Biochemist: The target is a Roadblock/LAMTOR2 domain-containing protein from Halolamina: MSELDAEPIHTALADRLGTALRGVIVYDGTGIDHSLRADVADQYTEEAVRSFVDNSIVHQLDAPTVEESFELGSLEAVVRTFERSWVVRVADGPKRGCLFSVERDEDVTMAAVEDGIEIVQDVLPE

The starting nanobody, numbered sequentially along its chain, is: QVQLVESGGGLVQAEGSLRLSCLVSGDMSNFLLIGWYRQAPGKQREFVARILRRGRKDYADSVRGRFTISKDNSKKTLYLQMGSLQPEDTAVYYCRLLTKDDYWGQGTQVTVSS

The two are predicted to dock like this:
Amino acid sequence: MSELDAEPIHTALADRLGTALRGVIVYDGTGIDHSLRADVADQYTEEAVRSFVDNSIVHQLDAPTVEESFELGSLEAVVRTFERSWVVRVADGPKRGCLFSVERDEDVTMAAVEDGIEIVQDVLPE
Amino acid sequence: QVQLVESGGGLVQAEGSLRLSCLVSGDMSNFLLIGWYRQAPGKQREFVARILRRGRKDYADSVRGRFTISKDNSKKTLYLQMGSLQPEDTAVYYCRLLTKDDYWGQGTQVTVSS
Repeated sequence: MSELDAEPIHTALADRLGTALRGVIVYDGTGIDHSLRADVADQYTEEAVRSFVDNSIVHQLDAPTVEESFELGSLEAVVRTFERSWVVRVADGPKRGCLFSVERDEDVTMAAVEDGIEIVQDVLPE
Repeated sequence: QVQLVESGGGLVQAEGSLRLSCLVSGDMSNFLLIGWYRQAPGKQREFVARILRRGRKDYADSVRGRFTISKDNSKKTLYLQMGSLQPEDTAVYYCRLLTKDDYWGQGTQVTVSS
């Protein structure tokens, strides 16, 4: 089992996203590690983080049905757009992946989110 | 353990060029990123350029098109080729290697005179 470590991924994303990066969660089955911006850390309970990861895994396990129906290749990431943030999931296997959240401020664009996806894909452990 | 030693800094006239080197001693086989950061007097350290684990290269907007990052795995050396240098590029330049641990060099001074 790979050791989960969200901090280096947070560091890699922060170089691009700066203070707009709200946090990073890495998961592998039941294993979770996270690195949250200080103000965000005050808002989240461990139970909330686990529920979010569990929900993400459920959706991740459904991806093969969509992939097999279209000739678009593998589903690499899902972006959920909320009023105040984007929440992005980058899959790295059936139950493994990375979630990161980005503020929706006037100066942050979808190009930054797309860069974030590519950064995560490049740095995730094998 | 890993050590990083920068070299190649110095004084250069505006519009000049400079090449920085960073020699990595120790194991870098599991790195997530290796890169250059800089800190001008009275300012916070800022990102300049980096190479990620699988080869993605990122540049700060202020240097894109003027600086080129590269590495030579056989020599365990990271390079930063700096062209079209301007006075605002004056800073101490640091090499960084991120594995599960975060390693920094001692820095090398670059001074660009007008």

Structural biologist: Every structure and outcome here is a model's prediction, not an experimental measurement.

Biochemist: What does p.Leu98Lys do in the nanobody's CDR3?

Structural biologist: Leu98 rests against the target's helical Pro8 and Thr11. The mutation is predicted to destabilize the complex. Lysine gains a salt bridge to target Glu7 but gives up that packing, and binder Leu33 loses touch with target Ala12. Nonpolar contact seems worth more here than an ion pair.

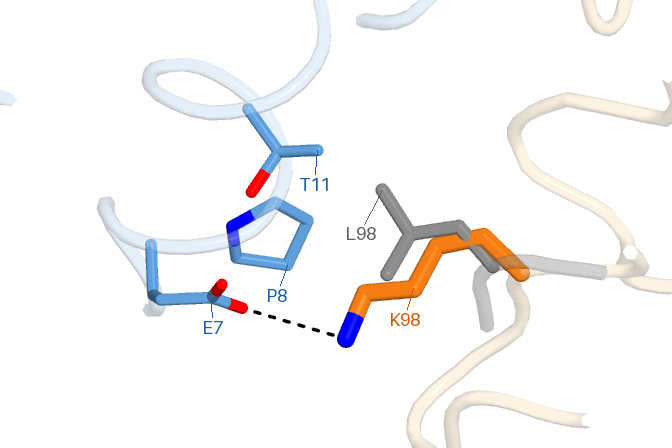
p.Leu98Lys near target Glu7, Pro8 and Thr11, with the old side chain gray, the new one orange and target residues blue. Throughout, dashed lines are the polar contacts of just the one model drawn; the text counts only contacts that most of the models share.

Biochemist: And p.Arg56Lys, in CDR2?

Structural biologist: Arg56 forms salt bridges with target Asp115 and Glu118, packs against Glu118, Ile119 and Asp122, and hydrogen-bonds to Asp122 through its backbone. By the model, this variant is far less likely to bind. No reliable binding mode emerges, suggesting that positive charge alone cannot replace arginine's broad guanidinium group.

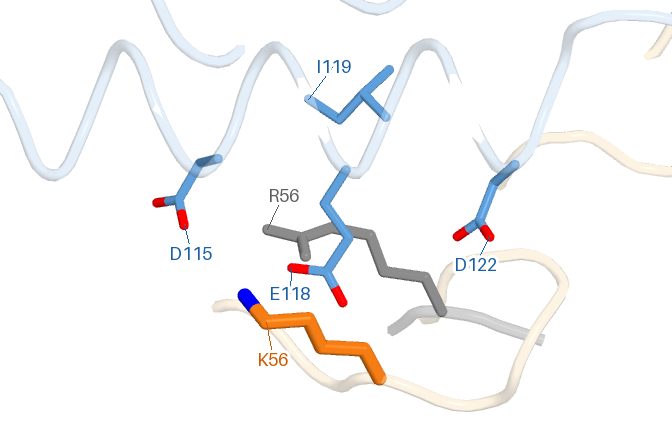
p.Arg56Lys with target Asp115, Glu118, Ile119 and Asp122.

Biochemist: What about p.Arg50Tyr, also in CDR2?

Structural biologist: Arg50 pairs with the target's Asp15 and hydrogen-bonds to its Ala12 backbone. Tyrosine is predicted to destabilize the complex severely. The model cannot place the nanobody with confidence, probably because a neutral ring is a poor partner for that aspartate.

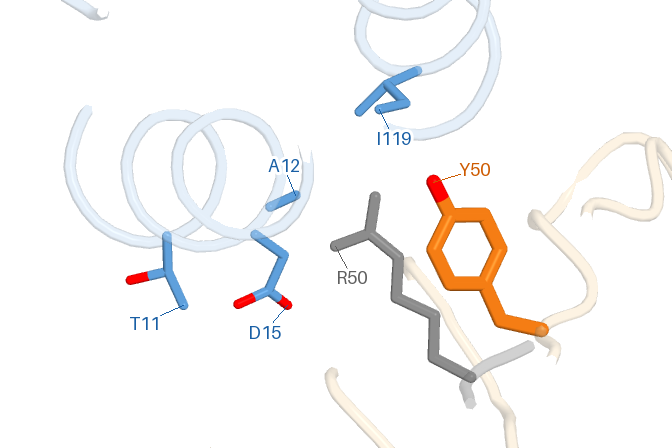
p.Arg50Tyr beside target Thr11, Ala12, Asp15 and Ile119.

Biochemist: How does p.Leu33Phe fare in CDR1?

Structural biologist: Leu33 touches target Ala12. The mutation is predicted to stabilize the complex, making this the best design so far. Phenylalanine reaches Thr11 as well as Ala12, so its larger ring likely covers more of the helix.

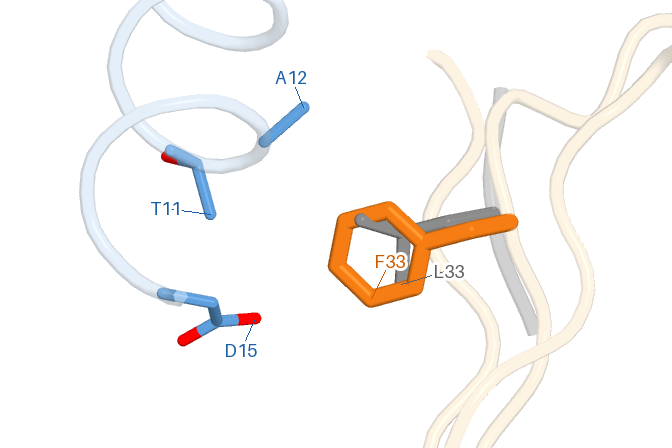
p.Leu33Phe with target Thr11, Ala12 and Asp15.

Biochemist: With Phe33 in place, what does p.Arg56Leu do?

Structural biologist: It replaces the arginine bridging target Asp115 and Glu118. The variant is less likely to bind, by the model. Leucine keeps the backbone bond to Asp122 and packs on Glu118 and Asp122, but the salt bridges go, as does binder Phe33's contact with target Thr11. Binder Asp58 and Tyr59 now bond to target Arg16, though binder Arg64 brings a like charge near it. Arginine seems the best fit, but the contacts don't explain why leucine costs less than lysine.

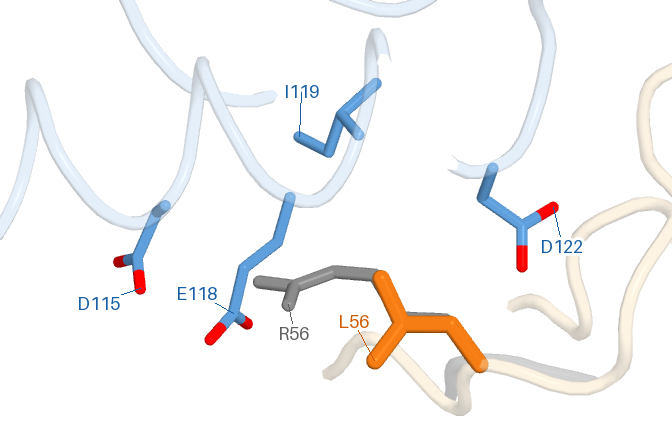
p.Arg56Leu among target Asp115, Glu118, Ile119 and Asp122.

Biochemist: What happens with p.Arg53Lys in CDR2?

Structural biologist: Arg53 hydrogen-bonds to the target's Val123 backbone, while its own backbone bonds to target Asp122. Predicted stability is about the same, so arginine stays. Lysine keeps only the Asp122 bond, suggesting that the other contributes little.

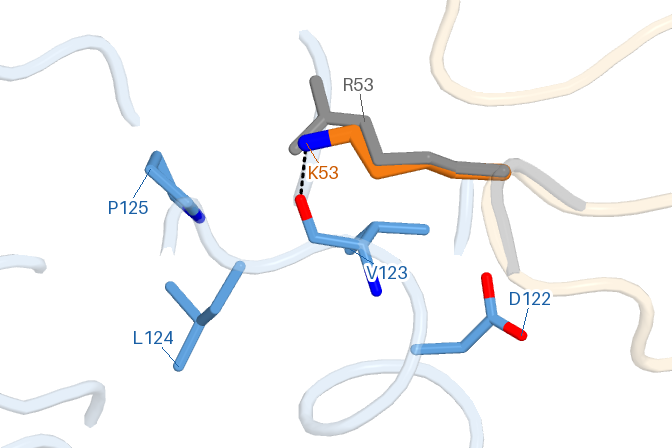
p.Arg53Lys near target Asp122, Val123, Leu124 and Pro125.

Biochemist: And p.Arg50Lys?

Structural biologist: Arg50 packs on target Ala12, bonds to its backbone and pairs with Asp15. The model finds binding about as likely as before, and the mutation is not kept. Lysine preserves all those contacts. Elsewhere, changes may cancel: binder Asp58 gains packing on target Ile119, but binder Leu32 leaves target Val123 and binder Arg64 approaches target Arg16.

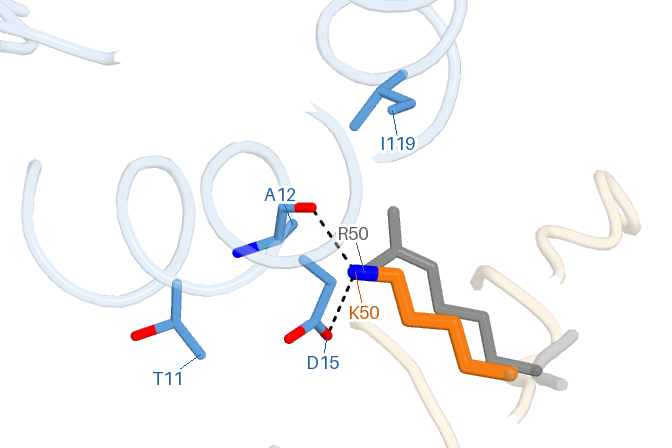
p.Arg50Lys with target Thr11, Ala12, Asp15 and Ile119.

Biochemist: What about p.Arg54Asn in CDR2?

Structural biologist: Arg54 hydrogen-bonds to the target backbone at Gln121, Asp122 and Leu124, where a helix ends. It also packs on Asp122 and bonds to it through its own backbone. A large destabilization is predicted. The variant has no dependable docked position, perhaps because short, neutral asparagine cannot cap the helix's exposed carbonyls as arginine can.

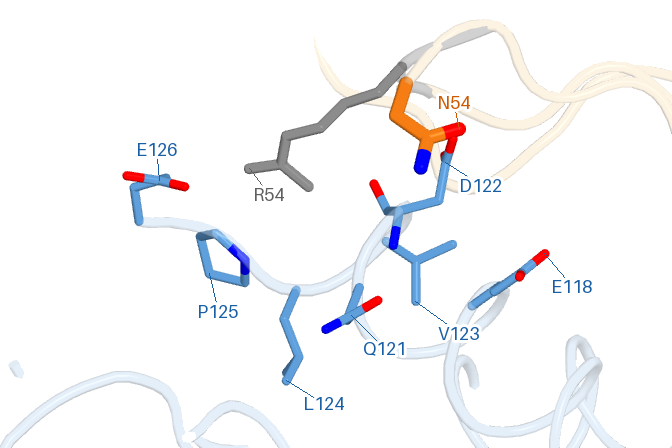
p.Arg54Asn laid onto the earlier design's pose, with target Glu118 and Gln121 through Glu126.

Biochemist: Back in CDR1, what does p.Leu32Val do?

Structural biologist: Leu32 lies against target Pro8 and Val123. With valine, the nanobody is more likely to bind, by the model, and this becomes the best design so far. Both contacts persist, and binder Arg53 now packs on target Val123. The smaller side chain may let the neighboring loop settle closer.

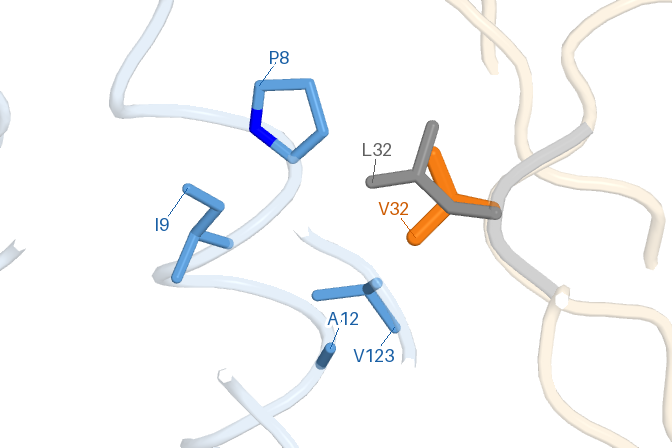
p.Leu32Val beside target Pro8, Ile9, Ala12 and Val123.

Biochemist: Carrying Val32 and Phe33, how does p.Arg54Ser fare?

Structural biologist: Arg54 still grips the target's helix end and now also forms a salt bridge with its Glu126. Serine is predicted to destabilize the complex greatly. As with asparagine, the placement is uncertain, which points to a need for reach and positive charge.

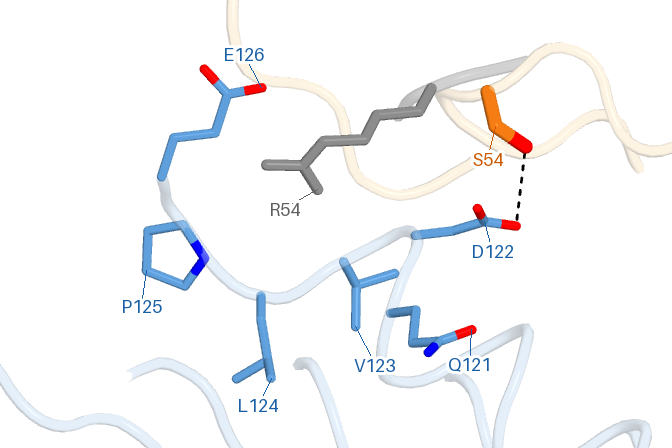
p.Arg54Ser with target Gln121 through Glu126.

Biochemist: And p.Arg50Met?

Structural biologist: This removes the arginine holding target Ala12 and Asp15. Binding becomes far less likely, by the model. Methionine packs on Ala12 but makes neither the hydrogen bond nor the salt bridge, so length without charge appears insufficient. Binder Arg53 also loses its packing on target Val123, while binder Asp58 and Arg64 approach like charges on target Asp115 and Arg16, respectively.

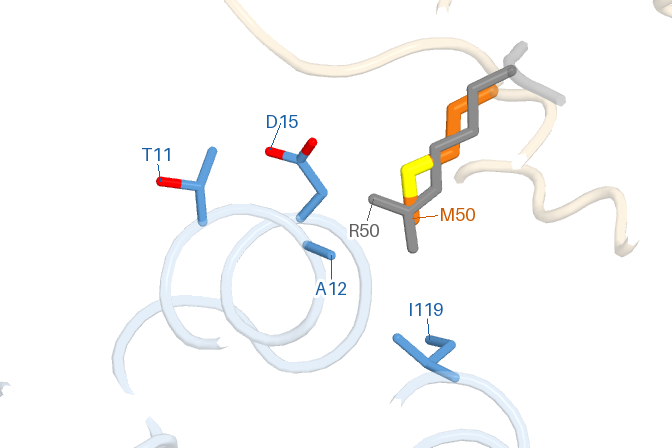
p.Arg50Met near target Thr11, Ala12, Asp15 and Ile119.

Biochemist: What does p.Arg53Lys do alongside Val32?

Structural biologist: Here Arg53 bonds to the target backbone at Val123 and Leu124, packs on Val123 and keeps its backbone bond to Asp122. The prediction hardly moves, and arginine remains. Lysine retains the packing and the Asp122 bond, which may be what matters most.

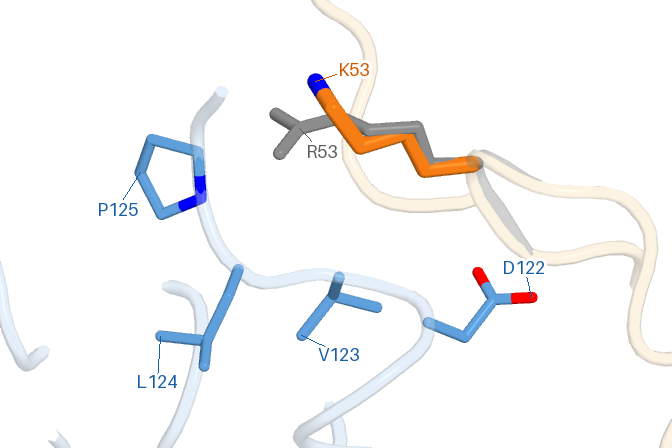
p.Arg53Lys beside target Asp122, Val123, Leu124 and Pro125.

Biochemist: And p.Arg50Lys alongside Val32?

Structural biologist: Arg50 again engages target Ala12 and Asp15. This time lysine is predicted to stabilize the complex, giving a new best design so far. It keeps the hydrogen bond and salt bridge, and its packing shifts from Ala12 to Asp15. Binder Asp58 again gains target Ile119, now without losing the position 32 contact or drawing binder Arg64 toward target Arg16. That may explain why the same mutation fares differently with Val32.

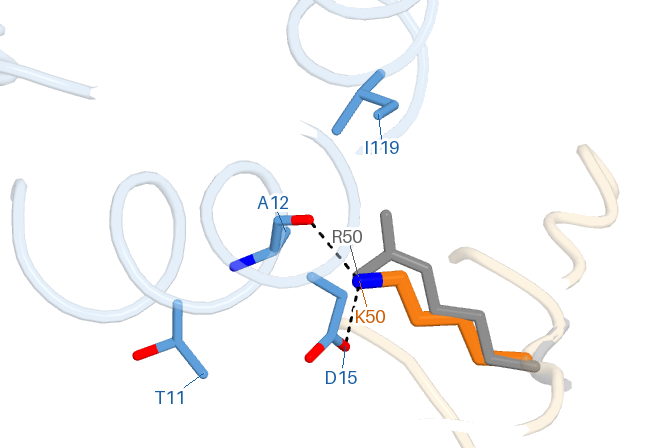
p.Arg50Lys among target Thr11, Ala12, Asp15 and Ile119.

Biochemist: From that design, what about p.Lys50Asn?

Structural biologist: Lys50 bonds to the target's Ala12 backbone, and both packs and pairs with its Asp15. The model makes this variant much less likely to bind. Asparagine only grazes Asp15. Together with tyrosine and methionine, it suggests that this position needs a positive charge.

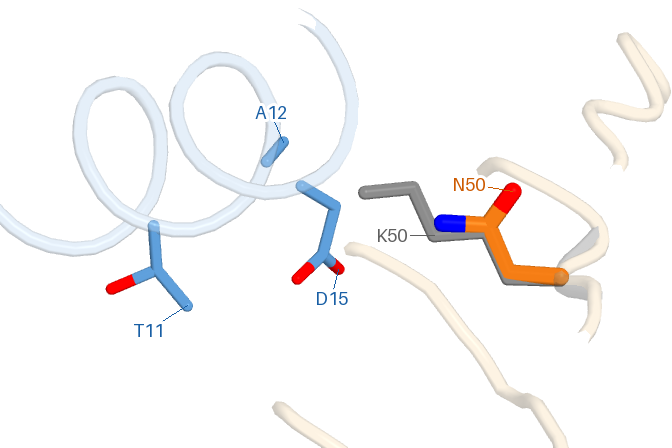
p.Lys50Asn with target Thr11, Ala12 and Asp15.

Biochemist: How does p.Gly55Asn fare in CDR2?

Structural biologist: Gly55 makes a backbone hydrogen bond to target Asp122. Predicted stability is essentially unchanged, so glycine is retained. Asparagine has little contact with Asp122, but the neighboring backbone bonds may suffice to hold the loop.

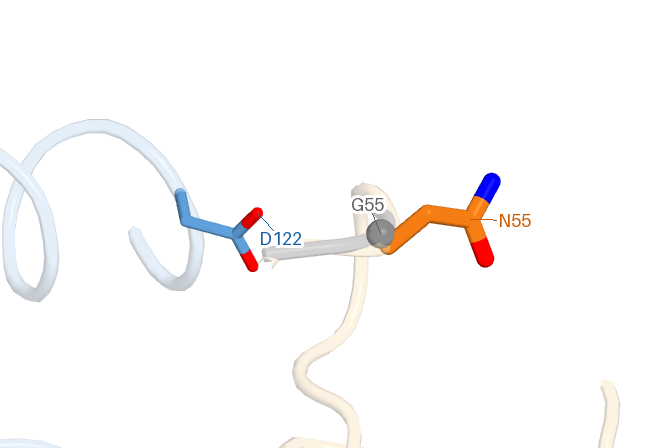
p.Gly55Asn beside target Asp122.

Biochemist: What about p.Leu52Ile, in the same loop?

Structural biologist: Leu52 nestles against target Ile119, Asp122 and Val123. The swap is predicted to destabilize the complex sharply. Isoleucine touches the same residues, but binder Arg53 loses its bonds to target Asp122 and Leu124 and its packing on Val123. Binder Arg64 also nears target Arg16. Branching closer to the backbone may distort the loop.

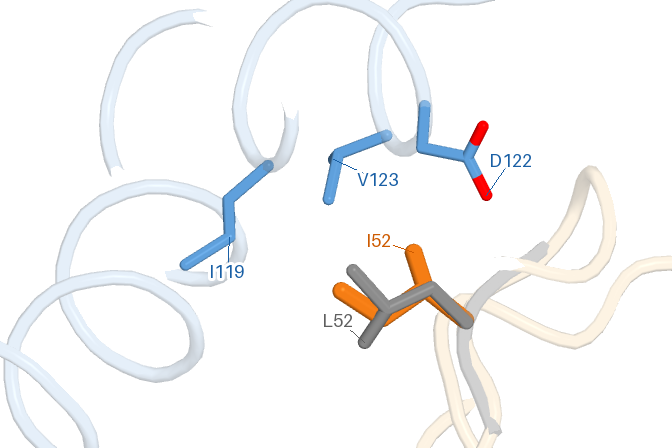
p.Leu52Ile with target Ile119, Asp122 and Val123.

Biochemist: And p.Arg53Lys with Lys50 present?

Structural biologist: Arg53 makes the same contacts with target Asp122, Val123 and Leu124. Once more, the model rates binding about equally likely, and arginine stays. Lysine keeps the Asp122 bond and Val123 packing, so the lost bonds to the target backbone again look dispensable.

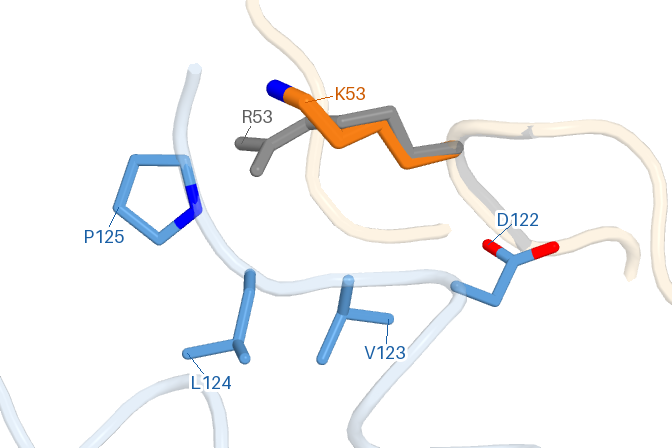
p.Arg53Lys with target Asp122, Val123, Leu124 and Pro125.

Biochemist: Which design is best overall?

Structural biologist: The one combining p.Leu32Val, p.Leu33Phe and p.Arg50Lys. By the model, it is far more likely to bind than the starting nanobody, and its interface is confidently predicted. Its sequence is: QVQLVESGGGLVQAEGSLRLSCLVSGDMSNFVFIGWYRQAPGKQREFVAKILRRGRKDYADSVRGRFTISKDNSKKTLYLQMGSLQPEDTAVYYCRLLTKDDYWGQGTQVTVSS

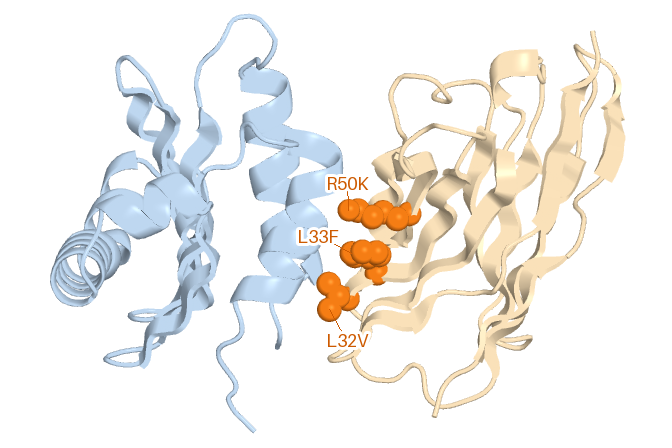
The whole final complex, with the target pale blue, the binder pale orange and side chains that differ from the start as orange spheres.

Biochemist: So what does this target want from a binder?

Structural biologist: The predictions favor positive side chains at its acidic sites, with well-fitted nonpolar packing alongside. Binder position 50 needs a cation for target Asp15, preferably lysine when Val32 is present. Binder framework residues Tyr37 and Phe47 also touch that aspartate, though neither is varied. Arginine is favored at 54, for the target's helix end and Glu126, and at 56, for its Asp115 and Glu118.

For packing, the model favors a small Val32 against target Pro8 and Val123, an aromatic Phe33 over Thr11 and Ala12, and Leu98 on Pro8 and Thr11. Binder Leu52 fits against target Ile119 and Val123, beside the CDR2 backbone that holds target Asp122. Position 53 tolerates lysine, and 55 tolerates asparagine.

The predictions argue against neutral residues at 50, short polar ones at 54, and lysine at 98. They also warn against assuming that similar residues are interchangeable: lysine at 56 and isoleucine at 52 are both predicted to be very costly.